# Reading an antibody interface with an SCP2 domain

The target is an SCP2 sterol-binding domain-containing protein from Clostridia: MTYEQVVAKVKAKFADADASSIEGTQAIQINLEGKNVEGIFYIEAKDGKVNVEPYDYHDNWATVTIAPTNLLKILDGKLDPAAAYAADKVVINGSADAVMRILKLAK

The starting antibody Fv, with heavy (H:) and light (L:) chains each numbered sequentially: VH: QVQLVQSGPEVKKPGASVKVSCKASGYTFTNSLISWVRQAPGQGLEWLGWINPYNGRTNYAQKFQGRVTMTTDTSTSTASMELRSLRSDDTAVYYCARRRGFYDGTPGAGPGGRLDPWGQGTLVTVSS VL: DIQMTQSPVSLSASVGDRVTITCRASQSVEENLNWYQQKPGRAPKLLIYYADSLQTGGPSRFSGRGSETEFSLTISSLQPEDFATYYCQQWYESPITFGQGTKLEIK

Predicted starting complex, target first:
Amino acid sequence: MTYEQVVAKVKAKFADADASSIEGTQAIQINLEGKNVEGIFYIEAKDGKVNVEPYDYHDNWATVTIAPTNLLKILDGKLDPAAAYAADKVVINGSADAVMRILKLAK
Amino acid sequence: QVQLVQSGPEVKKPGASVKVSCKASGYTFTNSLISWVRQAPGQGLEWLGWINPYNGRTNYAQKFQGRVTMTTDTSTSTASMELRSLRSDDTAVYYCARRRGFYDGTPGAGPGGRLDPWGQGTLVTVSS
Amino acid sequence: DIQMTQSPVSLSASVGDRVTITCRASQSVEENLNWYQQKPGRAPKLLIYYADSLQTGGPSRFSGRGSETEFSLTISSLQPEDFATYYCQQWYESPITFGQGTKLEIK
Repeated sequence: MTYEQVVAKVKAKFADADASSIEGTQAIQINLEGKNVEGIFYIEAKDGKVNVEPYDYHDNWATVTIAPTNLLKILDGKLDPAAAYAADKVVINGSADAVMRILKLAK
Repeated sequence: QVQLVQSGPEVKKPGASVKVSCKASGYTFTNSLISWVRQAPGQGLEWLGWINPYNGRTNYAQKFQGRVTMTTDTSTSTASMELRSLRSDDTAVYYCARRRGFYDGTPGAGPGGRLDPWGQGTLVTVSS
Repeated sequence: DIQMTQSPVSLSASVGDRVTITCRASQSVEENLNWYQQKPGRAPKLLIYYADSLQTGGPSRFSGRGSETEFSLTISSLQPEDFATYYCQQWYESPITFGQGTKLEIK
């Protein structure tokens, strides 16, 4: 699975997400760290919508470093994000609460 | 050149504490986890835990929970590990190691990765 | 905790021999397995990461294989400088754990 395929799967998970509960603009930076899959993208909750784009984010609330397999398991509901954090399957620099709020928007 | 340079050997009595330091250079200190691993004489490798210098978050192996404290000082790029209530079976070489991502361009501390480089090790001897 | 079991515990071989060391995990670790080489009196040194990827600057005679629970390290043509103890290490979840080591002696 390529970086582009991972980003496409993540975009699909947020395509119909409703971010109306998110106050203002909140974003997290995702740093993918997997076998032959590395790269960055952001997940931004803004104006009731979620944007996923393969770029740096300047004012992100958190930076999340995670393997692609664990990210997709979380977004698929197959891995609880709090459990993943406790087991060191994800490293969060910044607001862990923002990470949980934004990831829970996935459908 | 990335380097981890550890403090010198220690001799302690049972019940005392020891603090081993590890000074990092050659990379952005807050971008990688620091792991601590020990090796008793003639034995294998045992992980004690890690610390994230960015935010001070730690994760300790269950065996050491309650006896170990890991800290960092970002102004000096130094990680420290303190082991309390020492016993004779705590005699070991203690290593710090950088836990980093798998690619040169991968920034920041990550959950996966490799221990590279390792410090030179610090012998801690606990004897009556 | 995930237990890592190496086999054999020790072996002797001649220069030029092909040597294989195995590592078994008590549960799946996907491909999240590294190999380290440790020479006497020295710190361990990373040799193989992600089951089969050779660390930059490592000798090409070293190769790794495996996934899930079964892994191996192969030295295709043993050299005198390969006298060392070899450790596998999983990083699939905390606590990270090492195999007990395989001591390789050169005849």

All structures and binding effects here are computed predictions, not measurements.

## CDR-H3 and the light-chain loops

We begin with H:G110S and L:E30N. H:Gly110 grazes the target's Glu33, Thr65 and Val91, and L:Glu30 forms a salt bridge with its Lys73. Is the pair predicted to harm or help the complex?

Result: Harmful, so the starting design remains the running best. The serine only brushes Glu38, and the asparagine Thr69. Losing the salt bridge or glycine's flexibility could explain it.

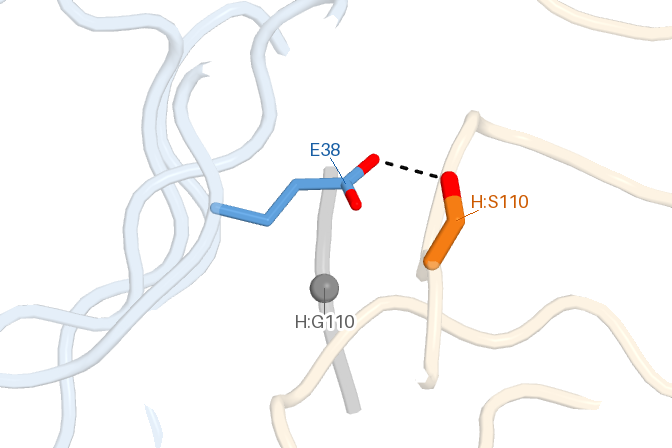
H:G110S near Glu38, with the old binder overlaid on the new pose (old side chain gray, new orange, target blue). Here and below, any dashes link polar atoms that lie close in one sampled model; only those that persist from model to model count as bonds in the text.

Take H:T106H with L:Y50W. H:Thr106 packs against Glu33 and hydrogen-bonds to Glu38; L:Tyr50 lies against Gly34 and Lys35, bonding to the lysine's backbone. What effect on binding do you expect?

Result: Essentially none is expected, and neither replacement is kept. Histidine finds no stable partner, but tryptophan preserves the packing, suggesting that another aromatic ring can serve here.

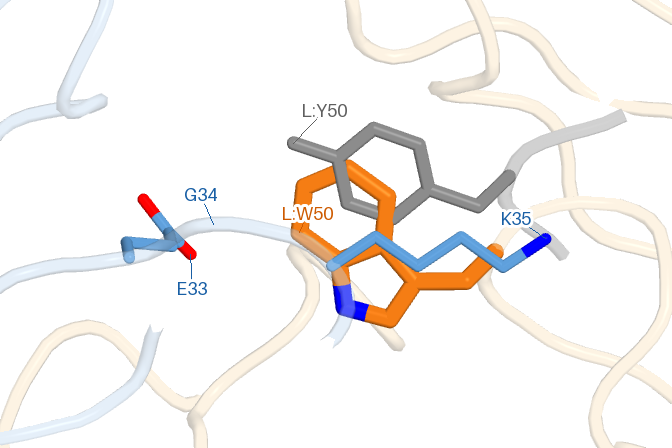
L:Y50W beside Glu33, Gly34 and Lys35.

Now H:G110P replaces the lightly touching glycine, and L:S94R a serine that hydrogen-bonds to Asp88 and Ala87's backbone. True or false: predicted binding changes very little.

Result: False; it deteriorates sharply. Proline meets Glu38 and arginine forms a salt bridge with Asp88, but the pose shifts and H:Pro111 leaves Lys89. A rigid proline may distort the loop, though neither replacement is tested alone.

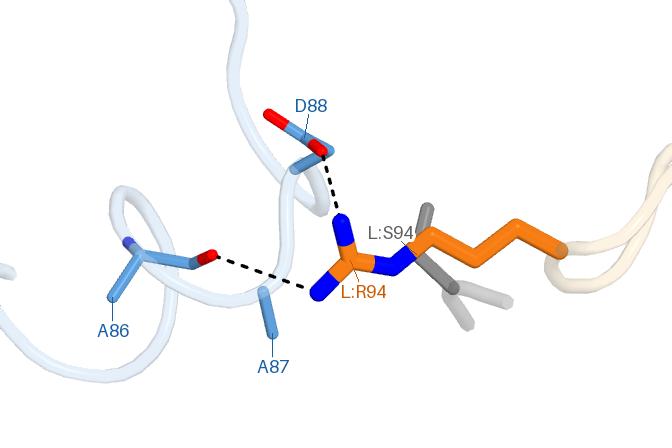
L:S94R beside Ala86, Ala87 and Asp88.

## Heavy-chain contacts with Asn93, Asp88 and Glu38

H:N52D alters an asparagine hydrogen-bonded to Asn93, while H:T106S trims the threonine touching Glu33 and Glu38. How would you summarise the predicted consequence?

Result: Reduced binding. Aspartate hardly reaches Asn93, and serine makes no lasting contact. Since histidine is tolerated at H:106, suspicion falls on the lost asparagine, whose amide can donate a hydrogen bond as aspartate cannot.

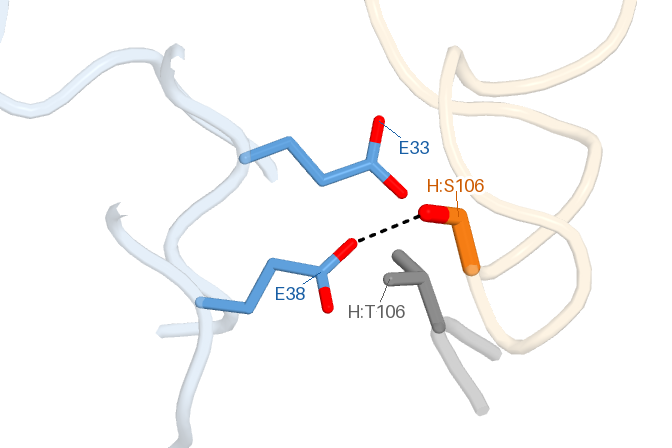
H:T106S near Glu33 and Glu38.

H:N52D returns with H:R57E, replacing an arginine that rests on Tyr85 and bonds to its backbone. Harmful or helpful in the model?

Result: Very harmful, with no reliable pose. Two hydrogen-bond donors become acids near the target's Asp88, so lost bonds and repulsion are both plausible.

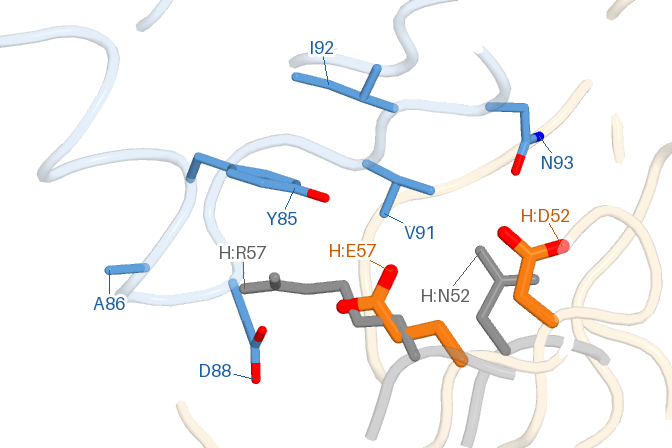
H:R57E and H:N52D near Tyr85, Asp88 and Asn93.

Consider H:W50Y and H:F102H. H:Trp50 packs against and hydrogen-bonds to Asp88; H:Phe102 skims Glu33. What is the expected effect?

Result: No appreciable change is expected, and the running best stands. Tyrosine, also an aromatic donor, reproduces both Asp88 interactions. Histidine bonds to Glu38 without evident net benefit.

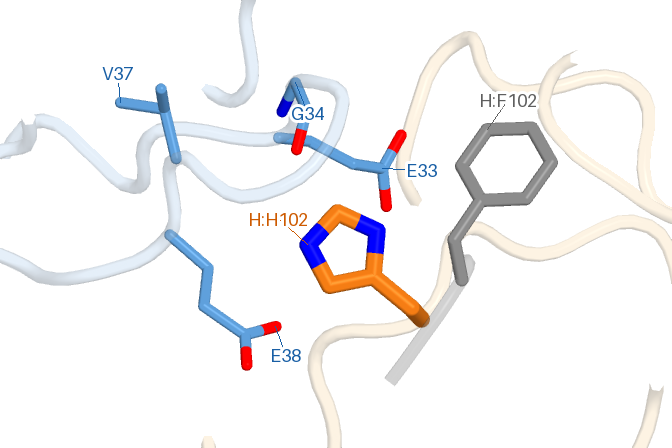
H:F102H near Glu33 and Glu38.

## Around the target's Glu33 and Lys35

H:Y103Q replaces a tyrosine that touches Glu38 and bonds to the backbones of Gly34 and Asn36. H:T106G removes the side chain contacting Glu33 and Glu38. True or false: predicted binding barely moves.

Result: True, and the variant is set aside. Glutamine keeps only the Glu38 packing, and glycine has no steady contact. The lost hydrogen bonds apparently contribute little, perhaps because water can replace them.

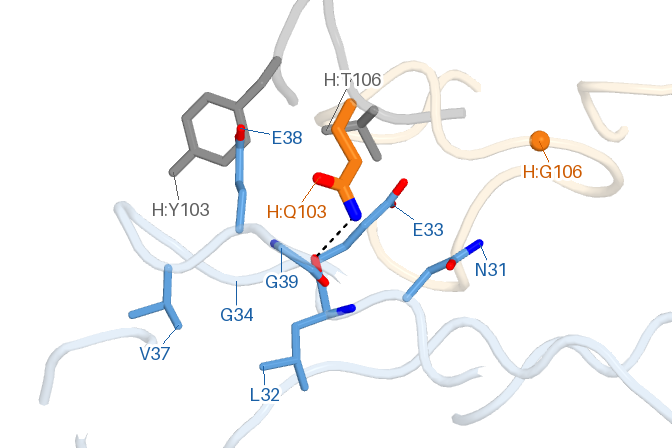
H:Y103Q and H:T106G near Glu33, Gly34 and Glu38.

H:P111G removes a ring nestled against Thr65, Lys89, Val90 and Val91, and L:Y50G the ring against Gly34 and Lys35. What is the predicted consequence?

Result: Reduced binding. Both glycines barely reach the target, probably leaving gaps where rings gave broad contact.

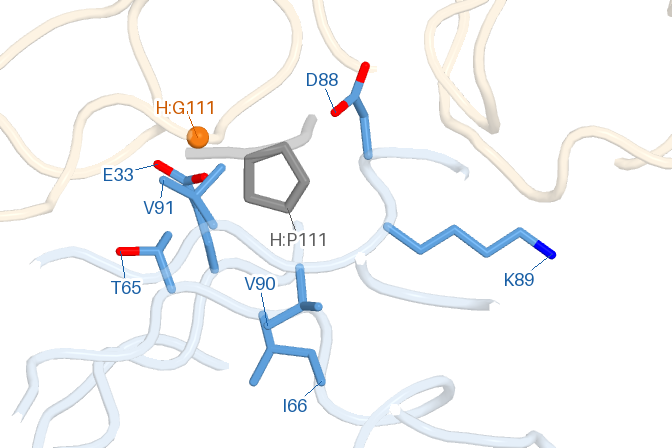
H:P111G near Thr65, Lys89, Val90 and Val91.

Next come H:A109V, L:D52F and L:S94V. H:Ala109 brushes Thr65 and Val91, L:Asp52 forms a salt bridge with Lys35, and L:Ser94 bonds to Ala87 and Asp88. Are they predicted to harm or help?

Result: Strongly harmful; the model cannot place the antibody with confidence. Removing Lys35's acidic partner is one plausible cause among the three replacements.

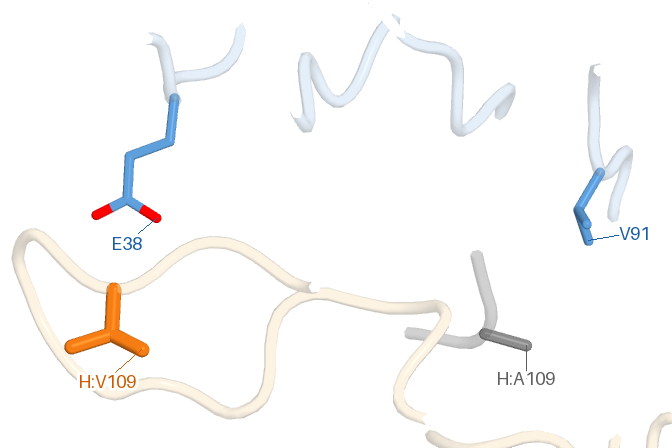
H:A109V near Glu38 and Val91, overlaid on the earlier design's pose.

H:F102L and L:S53K change residues that just graze Glu33 and Lys35, respectively. What should we expect for binding?

Result: It is expected to improve, and this becomes the running best. Leucine packs against Glu33 and Gly34, its backbone bonding to Glu33. The new lysine lies along Lys35 and bonds to Asn36, while H:Tyr103 gains contacts with Glu33 and Val37. A closer fit to this loop probably helps.

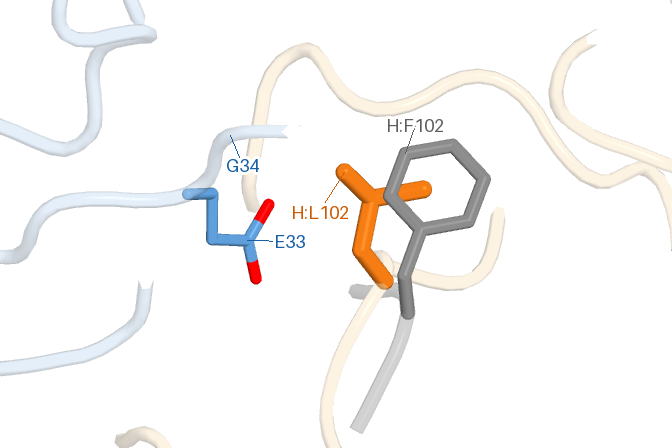
H:F102L beside Glu33 and Gly34.

On that new background, H:G110K replaces the glycine near Glu33, Thr65 and Val91, and L:D52W the aspartate paired with Lys35. True or false: predicted binding changes little.

Result: False; it falls steeply, and no dependable pose emerges. Both positions have only fared badly when changed, suggesting a need for glycine's compactness, aspartate's charge, or both.

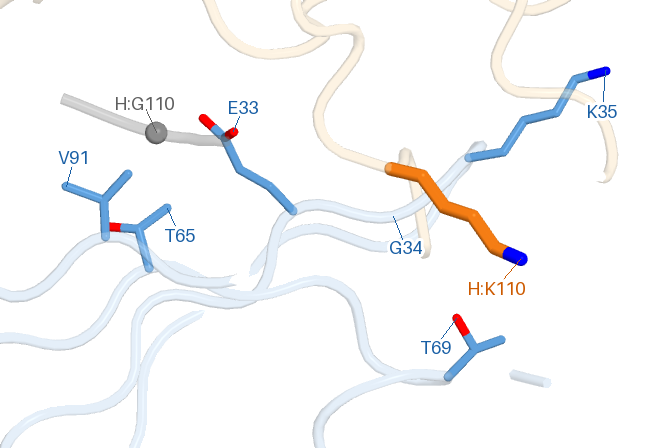
H:G110K near Glu33, Thr65 and Val91, overlaid on the earlier design's pose.

H:N52L removes the amide bonded to Asn93, and L:Y50D the ring covering Gly34 and Lys35. How would you sum up the prediction?

Result: Greatly reduced binding, without a credible pose. Leucine's side chain cannot hydrogen-bond, and an acid near Lys35 may be a poor substitute for aromatic packing.

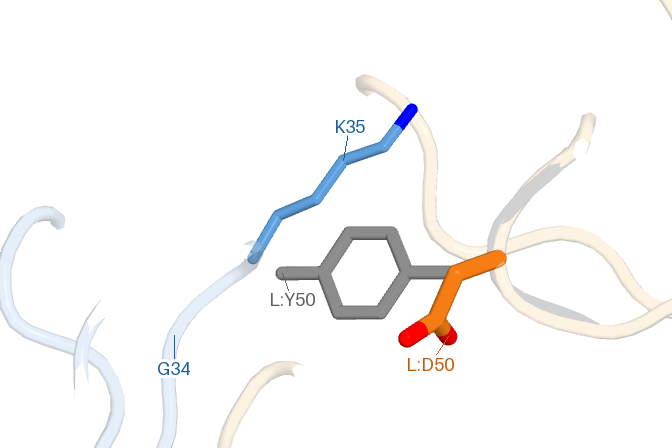
L:Y50D near Gly34 and Lys35, overlaid on the earlier design's pose.

L:Y50K replaces that same ring, while L:K53D replaces the lysine touching Lys35 and Asn36. Harmful or helpful in the model?

Result: Very harmful. L:Lys50 touches Lys35 but not Gly34, and L:Asp53 loses the Asn36 bond, scarcely reaching Lys35. Close fit seems to matter more here than simply offering an opposite charge.

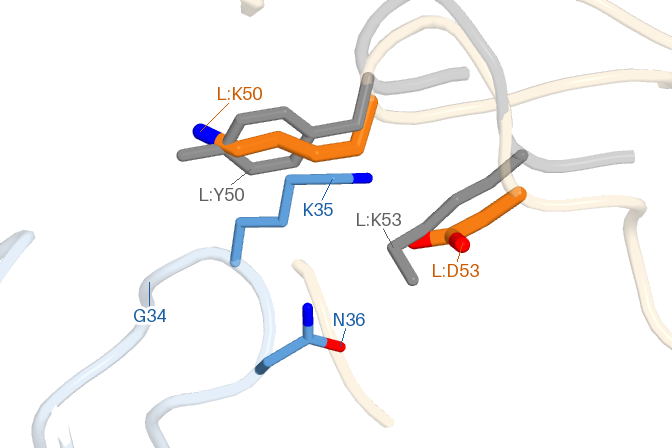
L:Y50K and L:K53D beside Gly34, Lys35 and Asn36.

## The central strands and the Asp88 loop

H:A109P changes an alanine now skimming Thr65, Val91 and Asn93, and L:S94L the serine bonded to Ala87 and Asp88. What effect do you expect?

Result: Binding is expected to strengthen, giving a new running best. Proline packs against Glu33, Ile66 and Ala67, and H:Pro107 gains Thr65 and Val91. Leucine keeps only the Asp88 packing. Better seating of CDR-H3 may outweigh the lost hydrogen bonds, including that from H:Asn55 to Ile92.

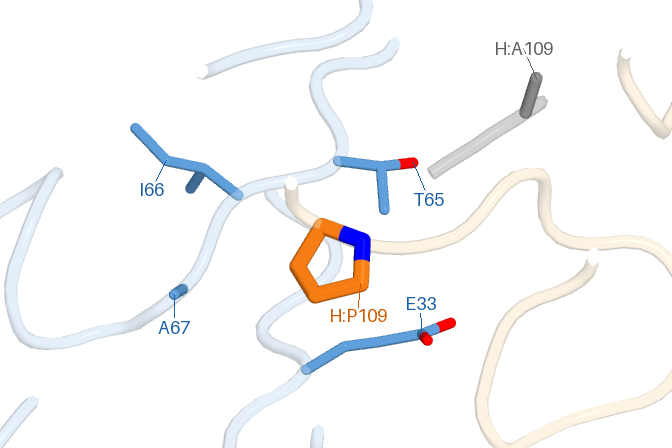
H:A109P near Glu33, Thr65, Ile66 and Ala67, with the old binder overlaid on the new pose.

From there, try H:Y54L, H:P111H and L:Y50N. H:Tyr54 rests on Asn93, H:Pro111 now on Asp88, and L:Tyr50 on Gly34 and Lys35. True or false: predicted binding hardly changes.

Result: False; it deteriorates severely, and the pose cannot be trusted. Three packing residues change together, so the cause is uncertain, though the outcome fits a preference for an aromatic at L:50.

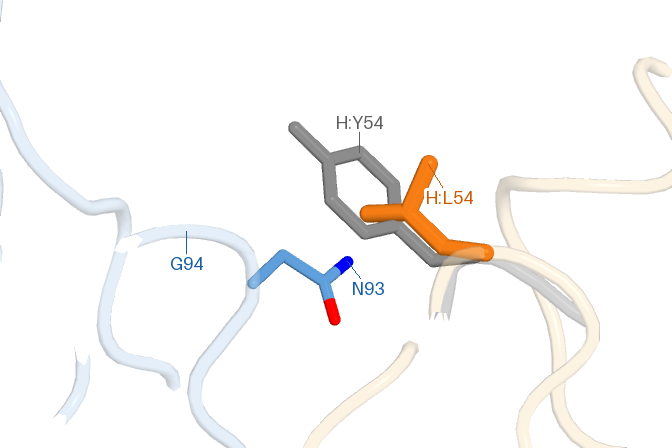
H:Y54L near Asn93 and Gly94, overlaid on the earlier design's pose.

Consider H:Y103L, L:Y50F and L:L94R. H:Tyr103 now touches Glu33 and bonds to Glu38, L:Tyr50 covers Gly34 and Lys35, and L:Leu94 rests on Asp88. What is the predicted consequence?

Result: Enhanced binding, and all three are kept. H:Leu103 packs against Asn31, Glu33, Glu38 and Gly39, with a backbone bond to Glu33. Phenylalanine preserves tyrosine's contacts, so the hydroxyl seems dispensable. Arginine packs against Ala87 and Asp88 and bonds to Ala86's backbone. Its earlier poor showing may therefore reflect the accompanying H:G110P or the different background.

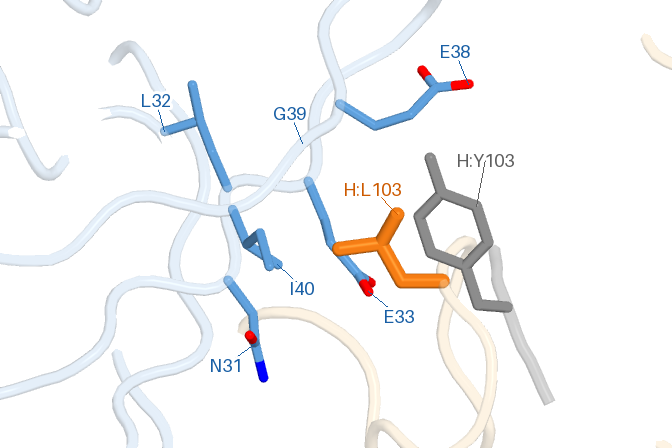
H:Y103L beside Asn31, Glu33, Glu38 and Gly39.

## What the target asks of a binder

That last variant is the overall best, with a confidently modelled interface and far better predicted binding than the start. It carries H:F102L, H:Y103L, H:A109P, L:Y50F, L:S53K and L:S94R: VH: QVQLVQSGPEVKKPGASVKVSCKASGYTFTNSLISWVRQAPGQGLEWLGWINPYNGRTNYAQKFQGRVTMTTDTSTSTASMELRSLRSDDTAVYYCARRRGLLDGTPGPGPGGRLDPWGQGTLVTVSS VL: DIQMTQSPVSLSASVGDRVTITCRASQSVEENLNWYQQKPGRAPKLLIYFADKLQTGGPSRFSGRGSETEFSLTISSLQPEDFATYYCQQWYERPITFGQGTKLEIK

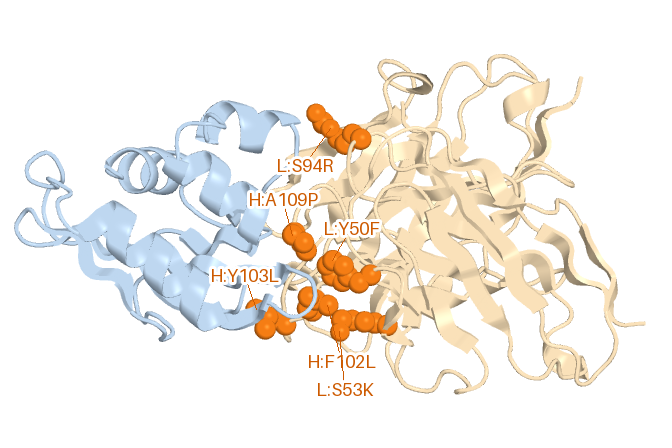
The final complex, with the target pale blue, the binder pale orange and changed side chains as orange spheres.

Because replacements always come in groups, individual preferences are inferences. Around the target's Glu33, the predictions favor close packing and backbone hydrogen bonds, supplied by leucines at H:102 and H:103. Prolines at H:107 and H:109 cover the neighbouring Thr65 to Ala67 stretch and Val91, while H:106 appears more forgiving.

At the Gly34 to Asn36 loop, they favor an aromatic ring at L:50, an acid at L:52 alongside L:Glu31 to pair with Lys35, and lysine at L:53 to reach Asn36.

From Tyr85 to Asn93, they favor keeping H:Arg57, H:Asn52 and H:Tyr54, with an aromatic at H:50 and proline at H:111 against Asp88. Leucine and arginine both fit at L:94, depending on their company.

The predictions argue against replacing H:Gly110, putting acids at H:52 or H:57, losing the aromatic ring at L:50, or trading L:Asp52 for a bulky hydrophobic residue.